# Reshaping an Antibody Fv on a Helical Face of a DUF488 Family Protein

The surface covered by this binder is a helical face where leucines and a tryptophan sit among charged and polar side chains. Beside it runs a glycine-rich loop near the end of the chain, and the target's first few residues lie at the edge. The target is a DUF488 family protein, and the binder is an antibody Fv with a heavy chain (HC) and a light chain (LC).

Every structure and every outcome here is a model's computed opinion of the interface; none was measured in a laboratory. Residues are numbered sequentially along each chain.

Target sequence: MDRVLRMKRVYDPPAGDDGHRVLVDRLWPRGLAKEAARVDEWPKEVTPSTELRKWYHEDPDGRRDEFTRRYLHELDGPDQQAGLARLWAALGRGPVTLLTSAKDVAHSHVPVLVSVLEGKPGSGGHGGRPHGGGPKS

Starting binder, HC then LC: VH: EVQLQQSGPELVKPGASVKISCKTSGYTFTDYLMYWVKQSLGKSLEWIGGNYPVSGKTTYKQFFKGKATLTVDKSSSTAYMELRSLTSEDSAVYYCARLRLSQIGVMDFWGQGTSVTVSS VL: DIVMTQSQKFMSTSVGDRVSVTCKSSQNIWFYLAWYQQKPGQSPKALIYSASTRASGVPDHFTGSGSGTDFTLTISNVQSADLAEYFCQQGNLFPLTFGGGTKLEIK

The two are predicted to dock like this:
């Protein structure tokens, strides 16, 4: 049975099967009213630090592996663990859609967070796959 | 203090079943995953599978599907593994071990182990 | 399945020596490599995760290194308490798999 954990841009229209809609960016999306976004939860504590995000964006292609390593280490903090536990609880109740303003979701931090929530730490963090590959199992 | 206290040793006959308990304390049970590992004499460690206590979801190594059943009781903070249709090849020490959600490939605290001996 | 190979089954050393335990994976596992210590009669204890990060409370004479397919656990200034078996384990893909172990004996 496939798990119902999805990634999408926050600017894409909400869908009826999105379930619990979770914004996983540190900053609120520009130009998007809160009413229109239909965000159910905004756990900033599970997002990369501002410093790590800025560092990554200086060279995303060259820094992907180290970004993944550092982001996983940030998620070890107690606030981050509590935030992850709440997302785990939400997944136990129904579909969850992770939302980001990132233009290229596949190369954002979101696949790393998905792999953590799915229990597959190696699946979301490495190698450029700008598109083409469907999710594995 | 984090503790994973496993049930005591089992001496059983072939064909029997055993249910090993792993009672946890010193942390919030639903914040972590629980994995199970087999260690046979003269062999390496072998990952059996795991529970996701919040959802109750289980994952198994293919070989152990049908052999092992992993469950949790959130109200008692206890994980269980039932091994069925035991043979001498199932004689081993079995461990429970927890994982942080962010470190799902690494078991940071282990139970003391439960020895299972299957004798004719 | 990813095969983890520890080519040295046994190693003998003396207190104060430097020893290196090696581990090789059958395919790229990036940095998803952990090291465990198992002392006689005890359960395993995590030493290193993410190839090089020491677990909490682990002395700094344990050092992990490597990435990709080749990994090393280095024990500097070996102590009698380091008498144990050491296992590597990959966390890149399910099923999680372990190396065969390296028993460190102190002369």
């Amino acid at each position: 049975m496939d798990r119902v954990l999805r990634m999408k841009r926050v600017y894409d229209p909400p869908a009826g099967d999105d379930g619990h809609r979770v914004l996983v960016d540190r900053l609120w999306p520009r130009g998007l009213a809160k009413e229109a976004a239909r965000v159910d939860e905004w756990p900033k504590e599970v997002t990369p630090s501002t410093e790590l995000r800025k560092w990554y964006h200086e060279d995303p292609d060259g820094r992907r592996d180290e970004f993944t390593r550092r982001y996983l280490h940030e998620l070890d903090g107690p606030d981050q663990q509590a935030g992850l536990a709440r997302l785990w609880a939400a997944l136990g109740r129904g579909p969850v859609t992770l939302l980001t303003s990132a233009k290229d979701v596949a190369h954002s931090h979101v696949p790393v967070l998905v792999s953590v929530l799915e229990g597959k730490p190696g699946s979301g963090g490495h190698g450029g796959r700008p598109h083409g590959g469907g999710p594995k199992s | 203090e984090v503790q994973l206290q496993q049930s005591g040793p089992e001496l059983v006959k072939p064909g029997a079943s055993v249910k090993i308990s792993c009672k946890t304390s010193g942390y919030t049970f639903t914040d972590y995953l629980m994995y199970w590992v087999k260690q046979s004499l003269g062999k390496s460690l072998e990952w059996i599978g795991g529970n996701y206590p919040v959802s109750g979801k289980t994952t198994y190594k293919q070989f152990f599907k049908g052999k092992a059943t992993l469950t949790v009781d959130k109200s008692s903070s206890t994980a269980y593994m039932e091994l069925r249709s035991l043979t001498s090849e199932d004689s081993a020490v079995y461990y429970c071990a927890r994982l942080r959600l962010s470190q799902i490939g690494v078991m940071d605290f282990w139970g003391q182990g439960t020895s299972v001996t299957v004798s004719s | 399945d990813i095969v983890m190979t520890q080519s040295q089954k046994f190693m003998s050393t003396s207190v104060g020596d430097r020893v290196s335990v090696t581990c090789k994976s059958s395919q790229n596992i990036w940095f998803y490599l952990a090291w465990y210590q198992q002392k006689p009669g005890q359960s395993p204890k995590a030493l290193i995760y993410s190839a090089s990060t020491r677990a909490s409370g682990v002395p700094d004479h344990f050092t992990g290194s490597g990435s990709g397919t080749d990994f090393t656990l280095t024990i500097s200034n070996v102590q009698s308490a380091d008498l144990a078996e050491y296992f590597c384990q990959q966390g890149n893909l399910f099923p999680l798999t372990f190396g065969g172990g390296t028993k460190l004996e102190i002369k």

In the starting model, HC Leu33, Tyr52 and Val54 packed against target Trp88, while the third heavy-chain loop ran along the helices. The light chain covered target Arg69, His126 and the glycine-rich loop. Each trial changed the running best, which at first was this starting design.

## Trial 1: LC Y32L

Predicted binding went down sharply with Y32L on LC, so the running best was unchanged. LC Tyr32 had packed on target Gly122 and His126 and hydrogen-bonded to His126. Leucine kept some greasy bulk but had no ring or hydroxyl, which may be why the model could no longer place the binder with confidence.

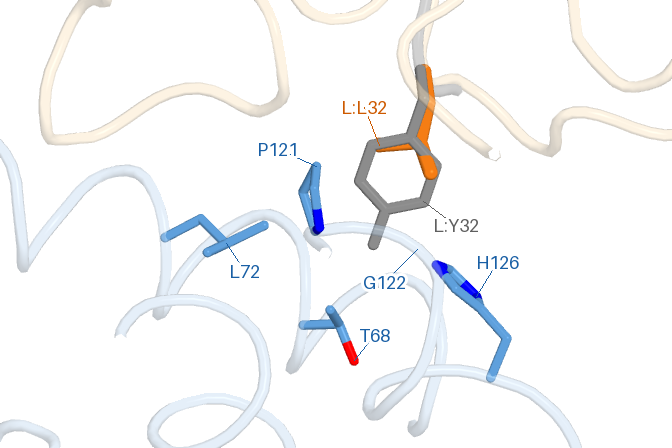
LC Y32L, with the old side chain in gray, the new one in orange and target residues including Gly122 and His126 in blue, laid onto the earlier design's pose. Only one of the repeated predictions is pictured each time, with dashes for its possible hydrogen bonds; the description keeps to bonds found in a majority of the models.

## Trial 2: LC W30Y

It seemed that W30Y on LC, placed in the running best, was favorable to predicted binding, and it became the new running best. Both the old tryptophan and the new tyrosine packed on target Asp65 and His126. The smaller, more polar ring perhaps suited these polar neighbors better. Contacts also appeared elsewhere: HC Asp31 packed on target Ala85, LC Tyr49 hydrogen-bonded to Asp76, and the backbones of LC Asn92 and target Gly122 paired.

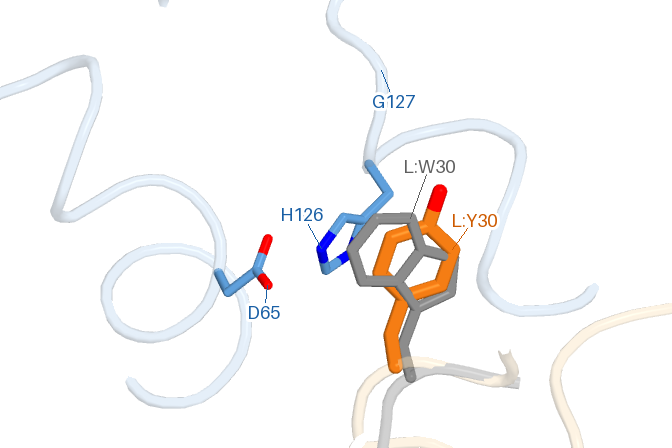
LC W30Y beside target Asp65, His126 and Gly127.

## Trial 3: HC S102W

Against the target, the HC S102W variant was predicted to perform far worse than the running best, and it was dropped. HC Ser102 had packed on target Leu75 and hydrogen-bonded to Asp76 and Gln81. Tryptophan is much larger and was probably too bulky for a spot filled by a small polar side chain. The model found no placement it trusted.

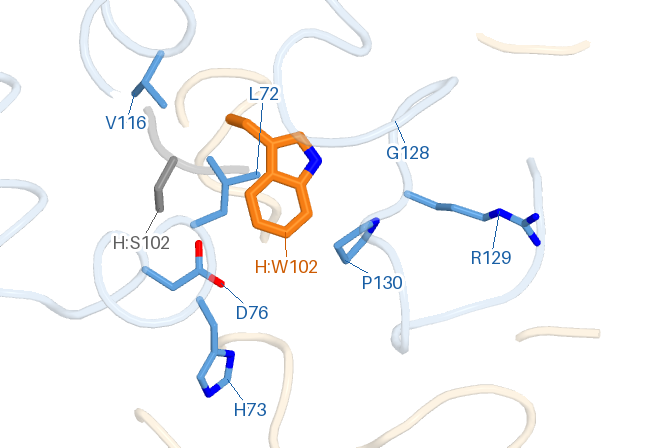
HC S102W, with target residues including Leu72, His73, Asp76 and Val116.

## Trial 4: LC Y32K

With Y32K on LC, predicted binding was far down against the running best, which stayed in place. In that design, the LC Tyr32 side chain hydrogen-bonded to the backbone of target Gly122 and to His126, and packed on both residues. Lysine is polar but has no aromatic ring, a plausible reason that the predicted pose became unreliable.

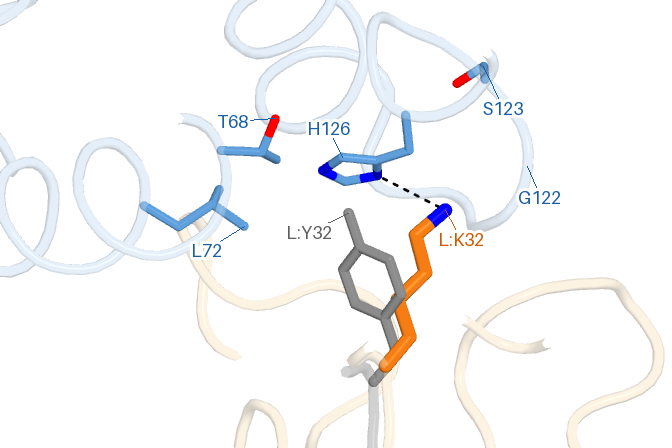
LC Y32K near target Leu72, Gly122, Ser123 and His126.

## Trial 5: LC F94S

It seemed that F94S on LC was strongly unfavorable to predicted binding, and the running best carried on without it. LC Phe94 had packed on target Pro121. Serine is small and polar, so it likely gave up most of that hydrophobic contact. No dependable pose remained to show what took its place.

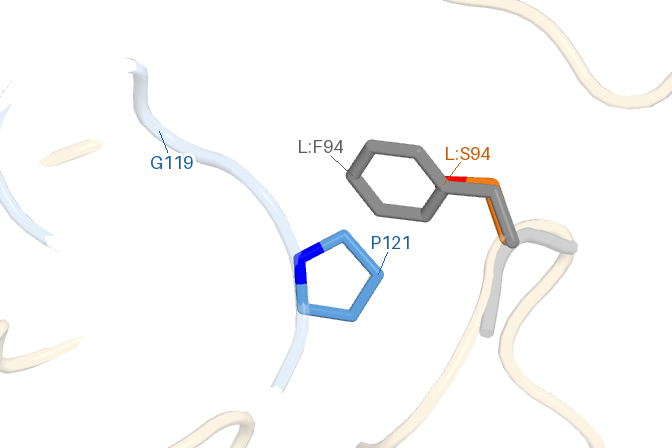
LC F94S with target Gly119 and Pro121, laid onto the earlier design's pose.

## Trial 6: LC Y30M

Against the target, the LC Y30M variant was predicted to be worse than the running best, though not drastically, and was set aside. Methionine still packed on target His126 but lost Tyr30's contact with Asp65. LC Tyr32 also lost its packing and hydrogen bond with His126, and HC Leu33 came away from Trp88. A flexible, nonaromatic side chain may have been a poorer partner here.

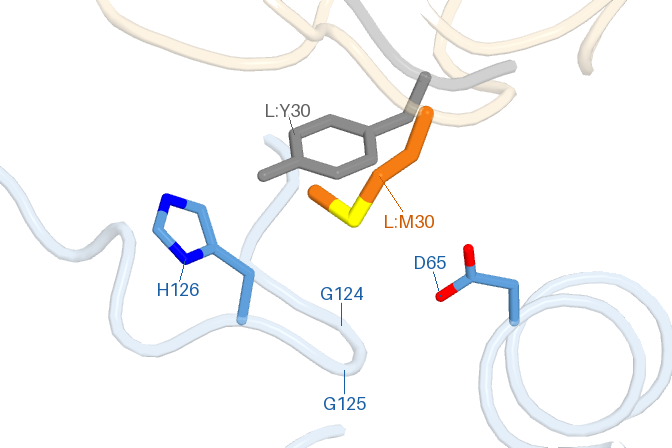
LC Y30M near target Asp65, Gly124, Gly125 and His126.

## Trial 7: LC Y30T

Y30T on LC brought a large predicted drop in binding, leaving the running best as it was. LC Tyr30 had packed on target Asp65 and His126. Threonine is far smaller and has no ring, so it probably could not fill the same space. The model offered no trustworthy pose for comparison.

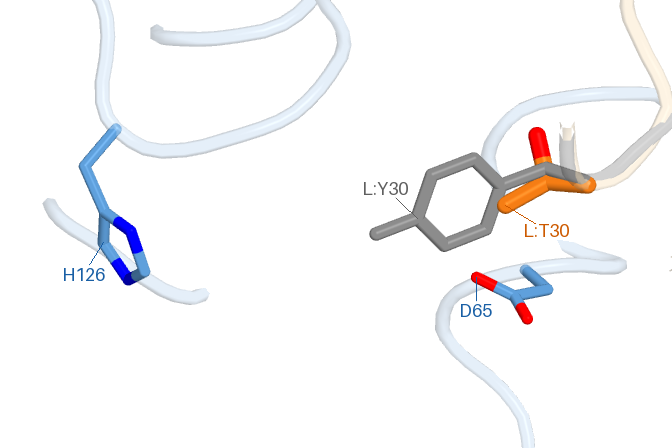
LC Y30T with target Asp65 and His126.

## Trial 8: HC R100T

It seemed that R100T on HC was very unfavorable to predicted binding, and it was not kept. HC Arg100 had made only light contact with target Asp76 and Gln81. Losing a positive charge near Asp76 may have hurt, but such slight contacts do not fully explain so large a fall.

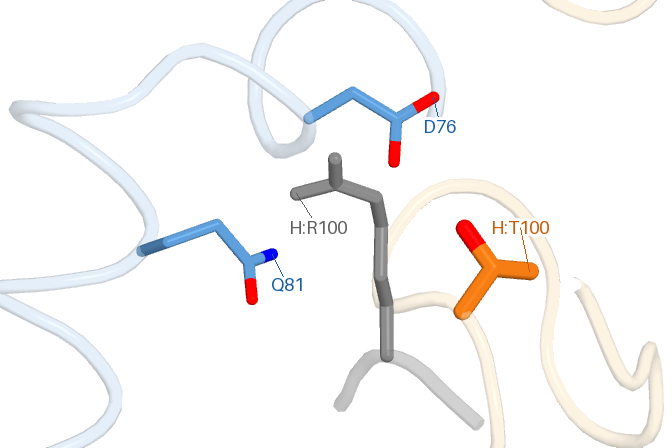
HC R100T with target Asp76 and Gln81, laid onto the earlier design's pose.

## Trial 9: LC Y32L

This was the mutation from Trial 1, now tested with LC Tyr30 in place. Against the target, the LC Y32L variant was again predicted to perform far worse than the running best, which did not change. As before, leucine could not supply Tyr32's hydrogen bonds to the Gly122 backbone and His126, and confidence in the pose was lost. The change at LC position 30 had not made leucine acceptable.

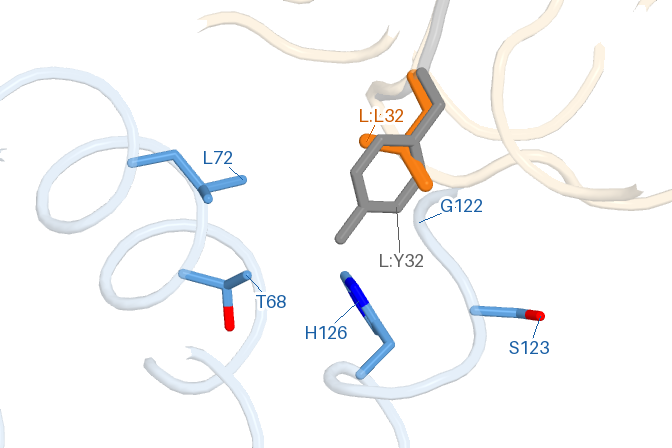
LC Y32L in the later design, near target Gly122, Ser123 and His126, laid onto the earlier design's pose.

## Trial 10: LC S50G

Predicted binding was down with S50G on LC, and the running best was retained. LC Ser50 had packed on target Arg69; glycine, with no side chain beyond hydrogen, left only a trace of that contact. Hydrogen bonds to target Gly122 from LC Tyr32, Gly91 and Asn92 also disappeared, a wider loss that the missing side chain alone does not explain.

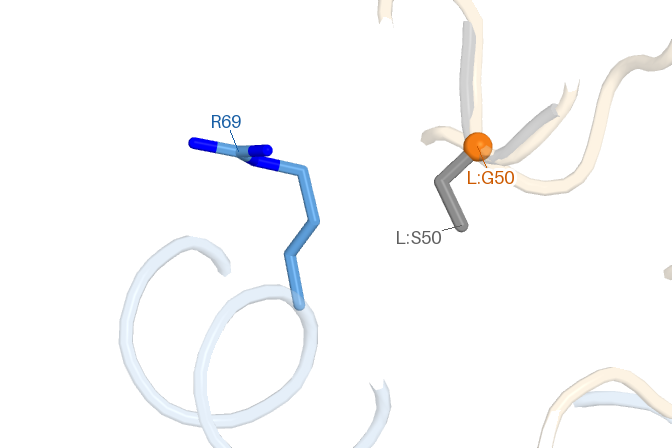
LC S50G beside target Arg69.

## Trial 11: LC F31L

It seemed that F31L on LC was heavily unfavorable to predicted binding, so the running best stood. LC Phe31 had packed across target Thr68, Arg69, Leu72 and His126. Leucine is hydrophobic too, but smaller and not aromatic, and it may have covered this group too thinly. The variant had no reliable predicted pose.

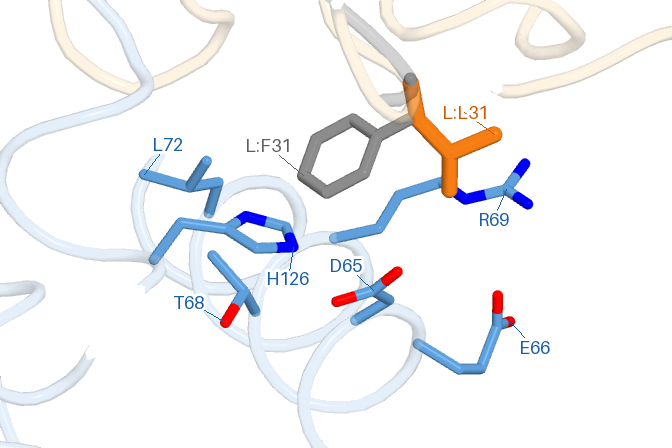
LC F31L among target residues including Thr68, Arg69, Leu72 and His126, laid onto the earlier design's pose.

## Trial 12: LC T53K

Against the target, the LC T53K variant was predicted to be far worse than the running best, and it was discarded. LC Thr53 had only brushed target Arg69 and His73. Lysine put a positive charge close to Arg69, so repulsion is a reasonable suspect, although no confident structure was available to confirm it.

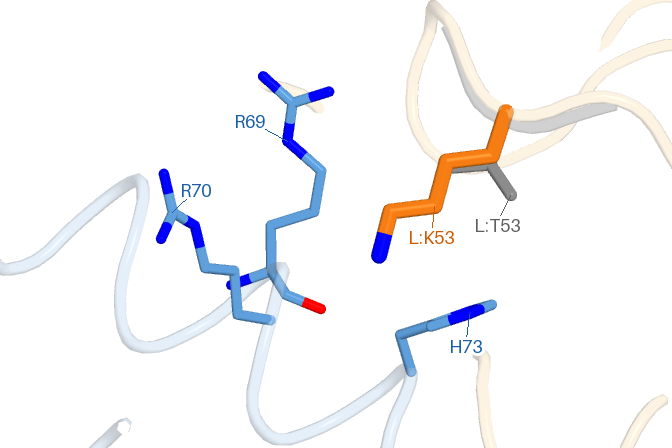
LC T53K near target Arg69, Arg70 and His73, laid onto the earlier design's pose.

## Trial 13: HC L101R

L101R on HC sent predicted binding far down, and the running best remained. HC Leu101 had packed on target Leu84 and Trp88, a hydrophobic patch. A long, charged arginine was probably a poor fit there, and the model lost its confident placement of the binder.

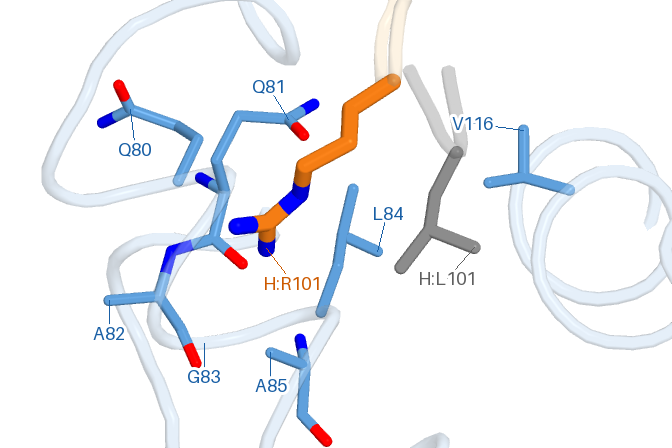
HC L101R near target residues including Gln81, Leu84 and Ala85, laid onto the earlier design's pose.

## Trial 14: LC G91T

It seemed that G91T on LC was favorable to predicted binding, and it joined LC Tyr30 in the new running best. The backbone hydrogen bond from position 91 to target Gly122 survived, while LC Asn92 lost its backbone bonds to Gly122 and Ser123. On the heavy chain, Asp31 gained packing on target Ala82, Tyr32 on Gln81 and Arg100 on Asp76. How threonine brought about these distant gains is not clear from the contacts.

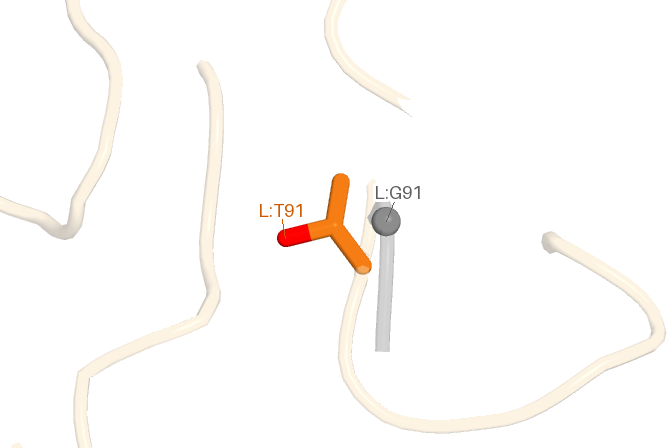
LC G91T, whose side chain has no target residue close enough to be drawn.

## Trial 15: HC Y52F

Against the target, the HC Y52F variant was predicted to perform far worse than the running best, and it went no further. The HC Tyr52 side chain had hydrogen-bonded to the backbone of target Gly119 and packed on Gly119 and Trp88. Phenylalanine kept the ring but not the hydroxyl, so that bond was lost; it packed on Glu118 and Gly119 instead. The heavy-chain contacts gained in Trial 14 vanished too.

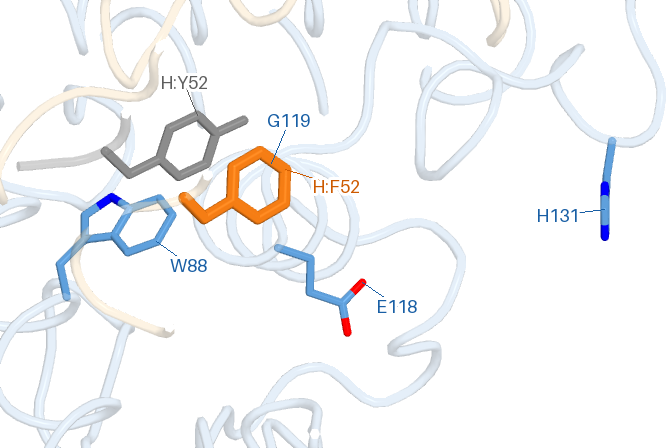
HC Y52F near target Trp88, Glu118, Gly119 and His131.

## Trial 16: HC Q103L

Predicted binding fell far below the running best with Q103L on HC, so nothing was carried forward. The HC Gln103 side chain had hydrogen-bonded to the backbone of target Leu72 and packed on Asp76. Leucine cannot form that bond and only grazed Asp76, a likely mismatch with a polar site. HC Asp31 and Tyr32 also lost their packing on Ala82 and Gln81.

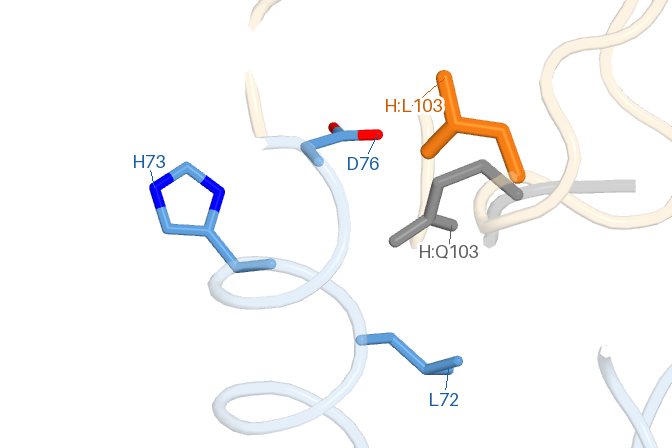
HC Q103L near target Leu72, His73 and Asp76.

## Trial 17: HC K57E

It seemed that K57E on HC was favorable to predicted binding, and it was accepted into the running best. HC Lys57 had made faint contact with target Arg3 and Glu118. Glutamate reversed the charge, formed a salt bridge with Arg3 and packed on Met1, a natural match of opposite charges. HC Asp31 also gained packing on Gln81, and HC Val54 on Ala85.

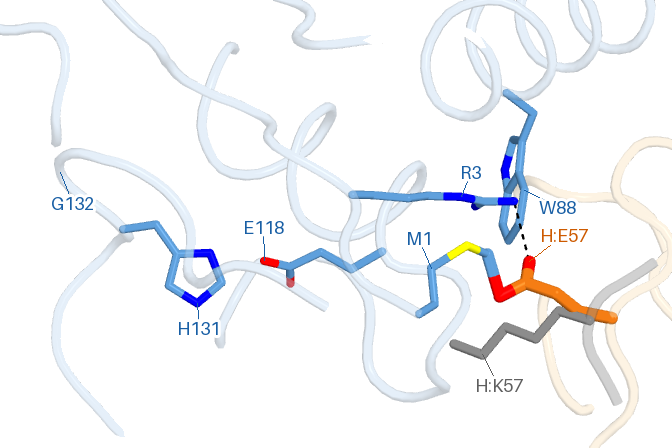
HC K57E near target residues including Met1, Arg3 and Glu118.

## The final design

The best design overall was the one from Trial 17, carrying LC W30Y, LC G91T and HC K57E. It was predicted to bind far better than the starting design, with a confidently modelled interface.

Final binder, HC then LC: VH: EVQLQQSGPELVKPGASVKISCKTSGYTFTDYLMYWVKQSLGKSLEWIGGNYPVSGETTYKQFFKGKATLTVDKSSSTAYMELRSLTSEDSAVYYCARLRLSQIGVMDFWGQGTSVTVSS VL: DIVMTQSQKFMSTSVGDRVSVTCKSSQNIYFYLAWYQQKPGQSPKALIYSASTRASGVPDHFTGSGSGTDFTLTISNVQSADLAEYFCQQTNLFPLTFGGGTKLEIK

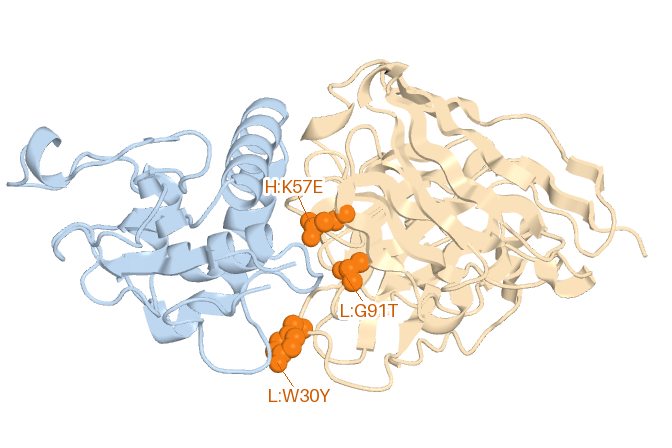
The whole final complex, with the target in pale blue, the binder in pale orange and the side chains that differ from the start as orange spheres.

## What this target wants from a binder

The predictions favor aromatic side chains on the light chain around target His126. Tyrosine was the best of the four residues seen at LC position 30, and neither leucine nor lysine could replace Tyr32. Phe31 and Phe94 also appear important, packing on the helical face and on Pro121 respectively. Near Arg69, the predictions favor keeping Ser50 over glycine and avoiding lysine at position 53.

On the heavy chain, they favor a hydrophobic residue at position 101 against Leu84 and Trp88, with no charge there. Polar side chains suit the neighboring sites: a small serine at 102 and glutamine at 103. Tyr52 seems to need its hydroxyl as well as its ring. Arg100 is worth keeping near Asp76, where the final model shows a salt bridge, and glutamate at position 57 is favored over lysine because it can pair with Arg3.

Threonine at LC position 91 is also favored over glycine, but for reasons the contacts leave open. Most positions saw only one or two substitutions, so these are preferences among the residues tried, not fixed rules.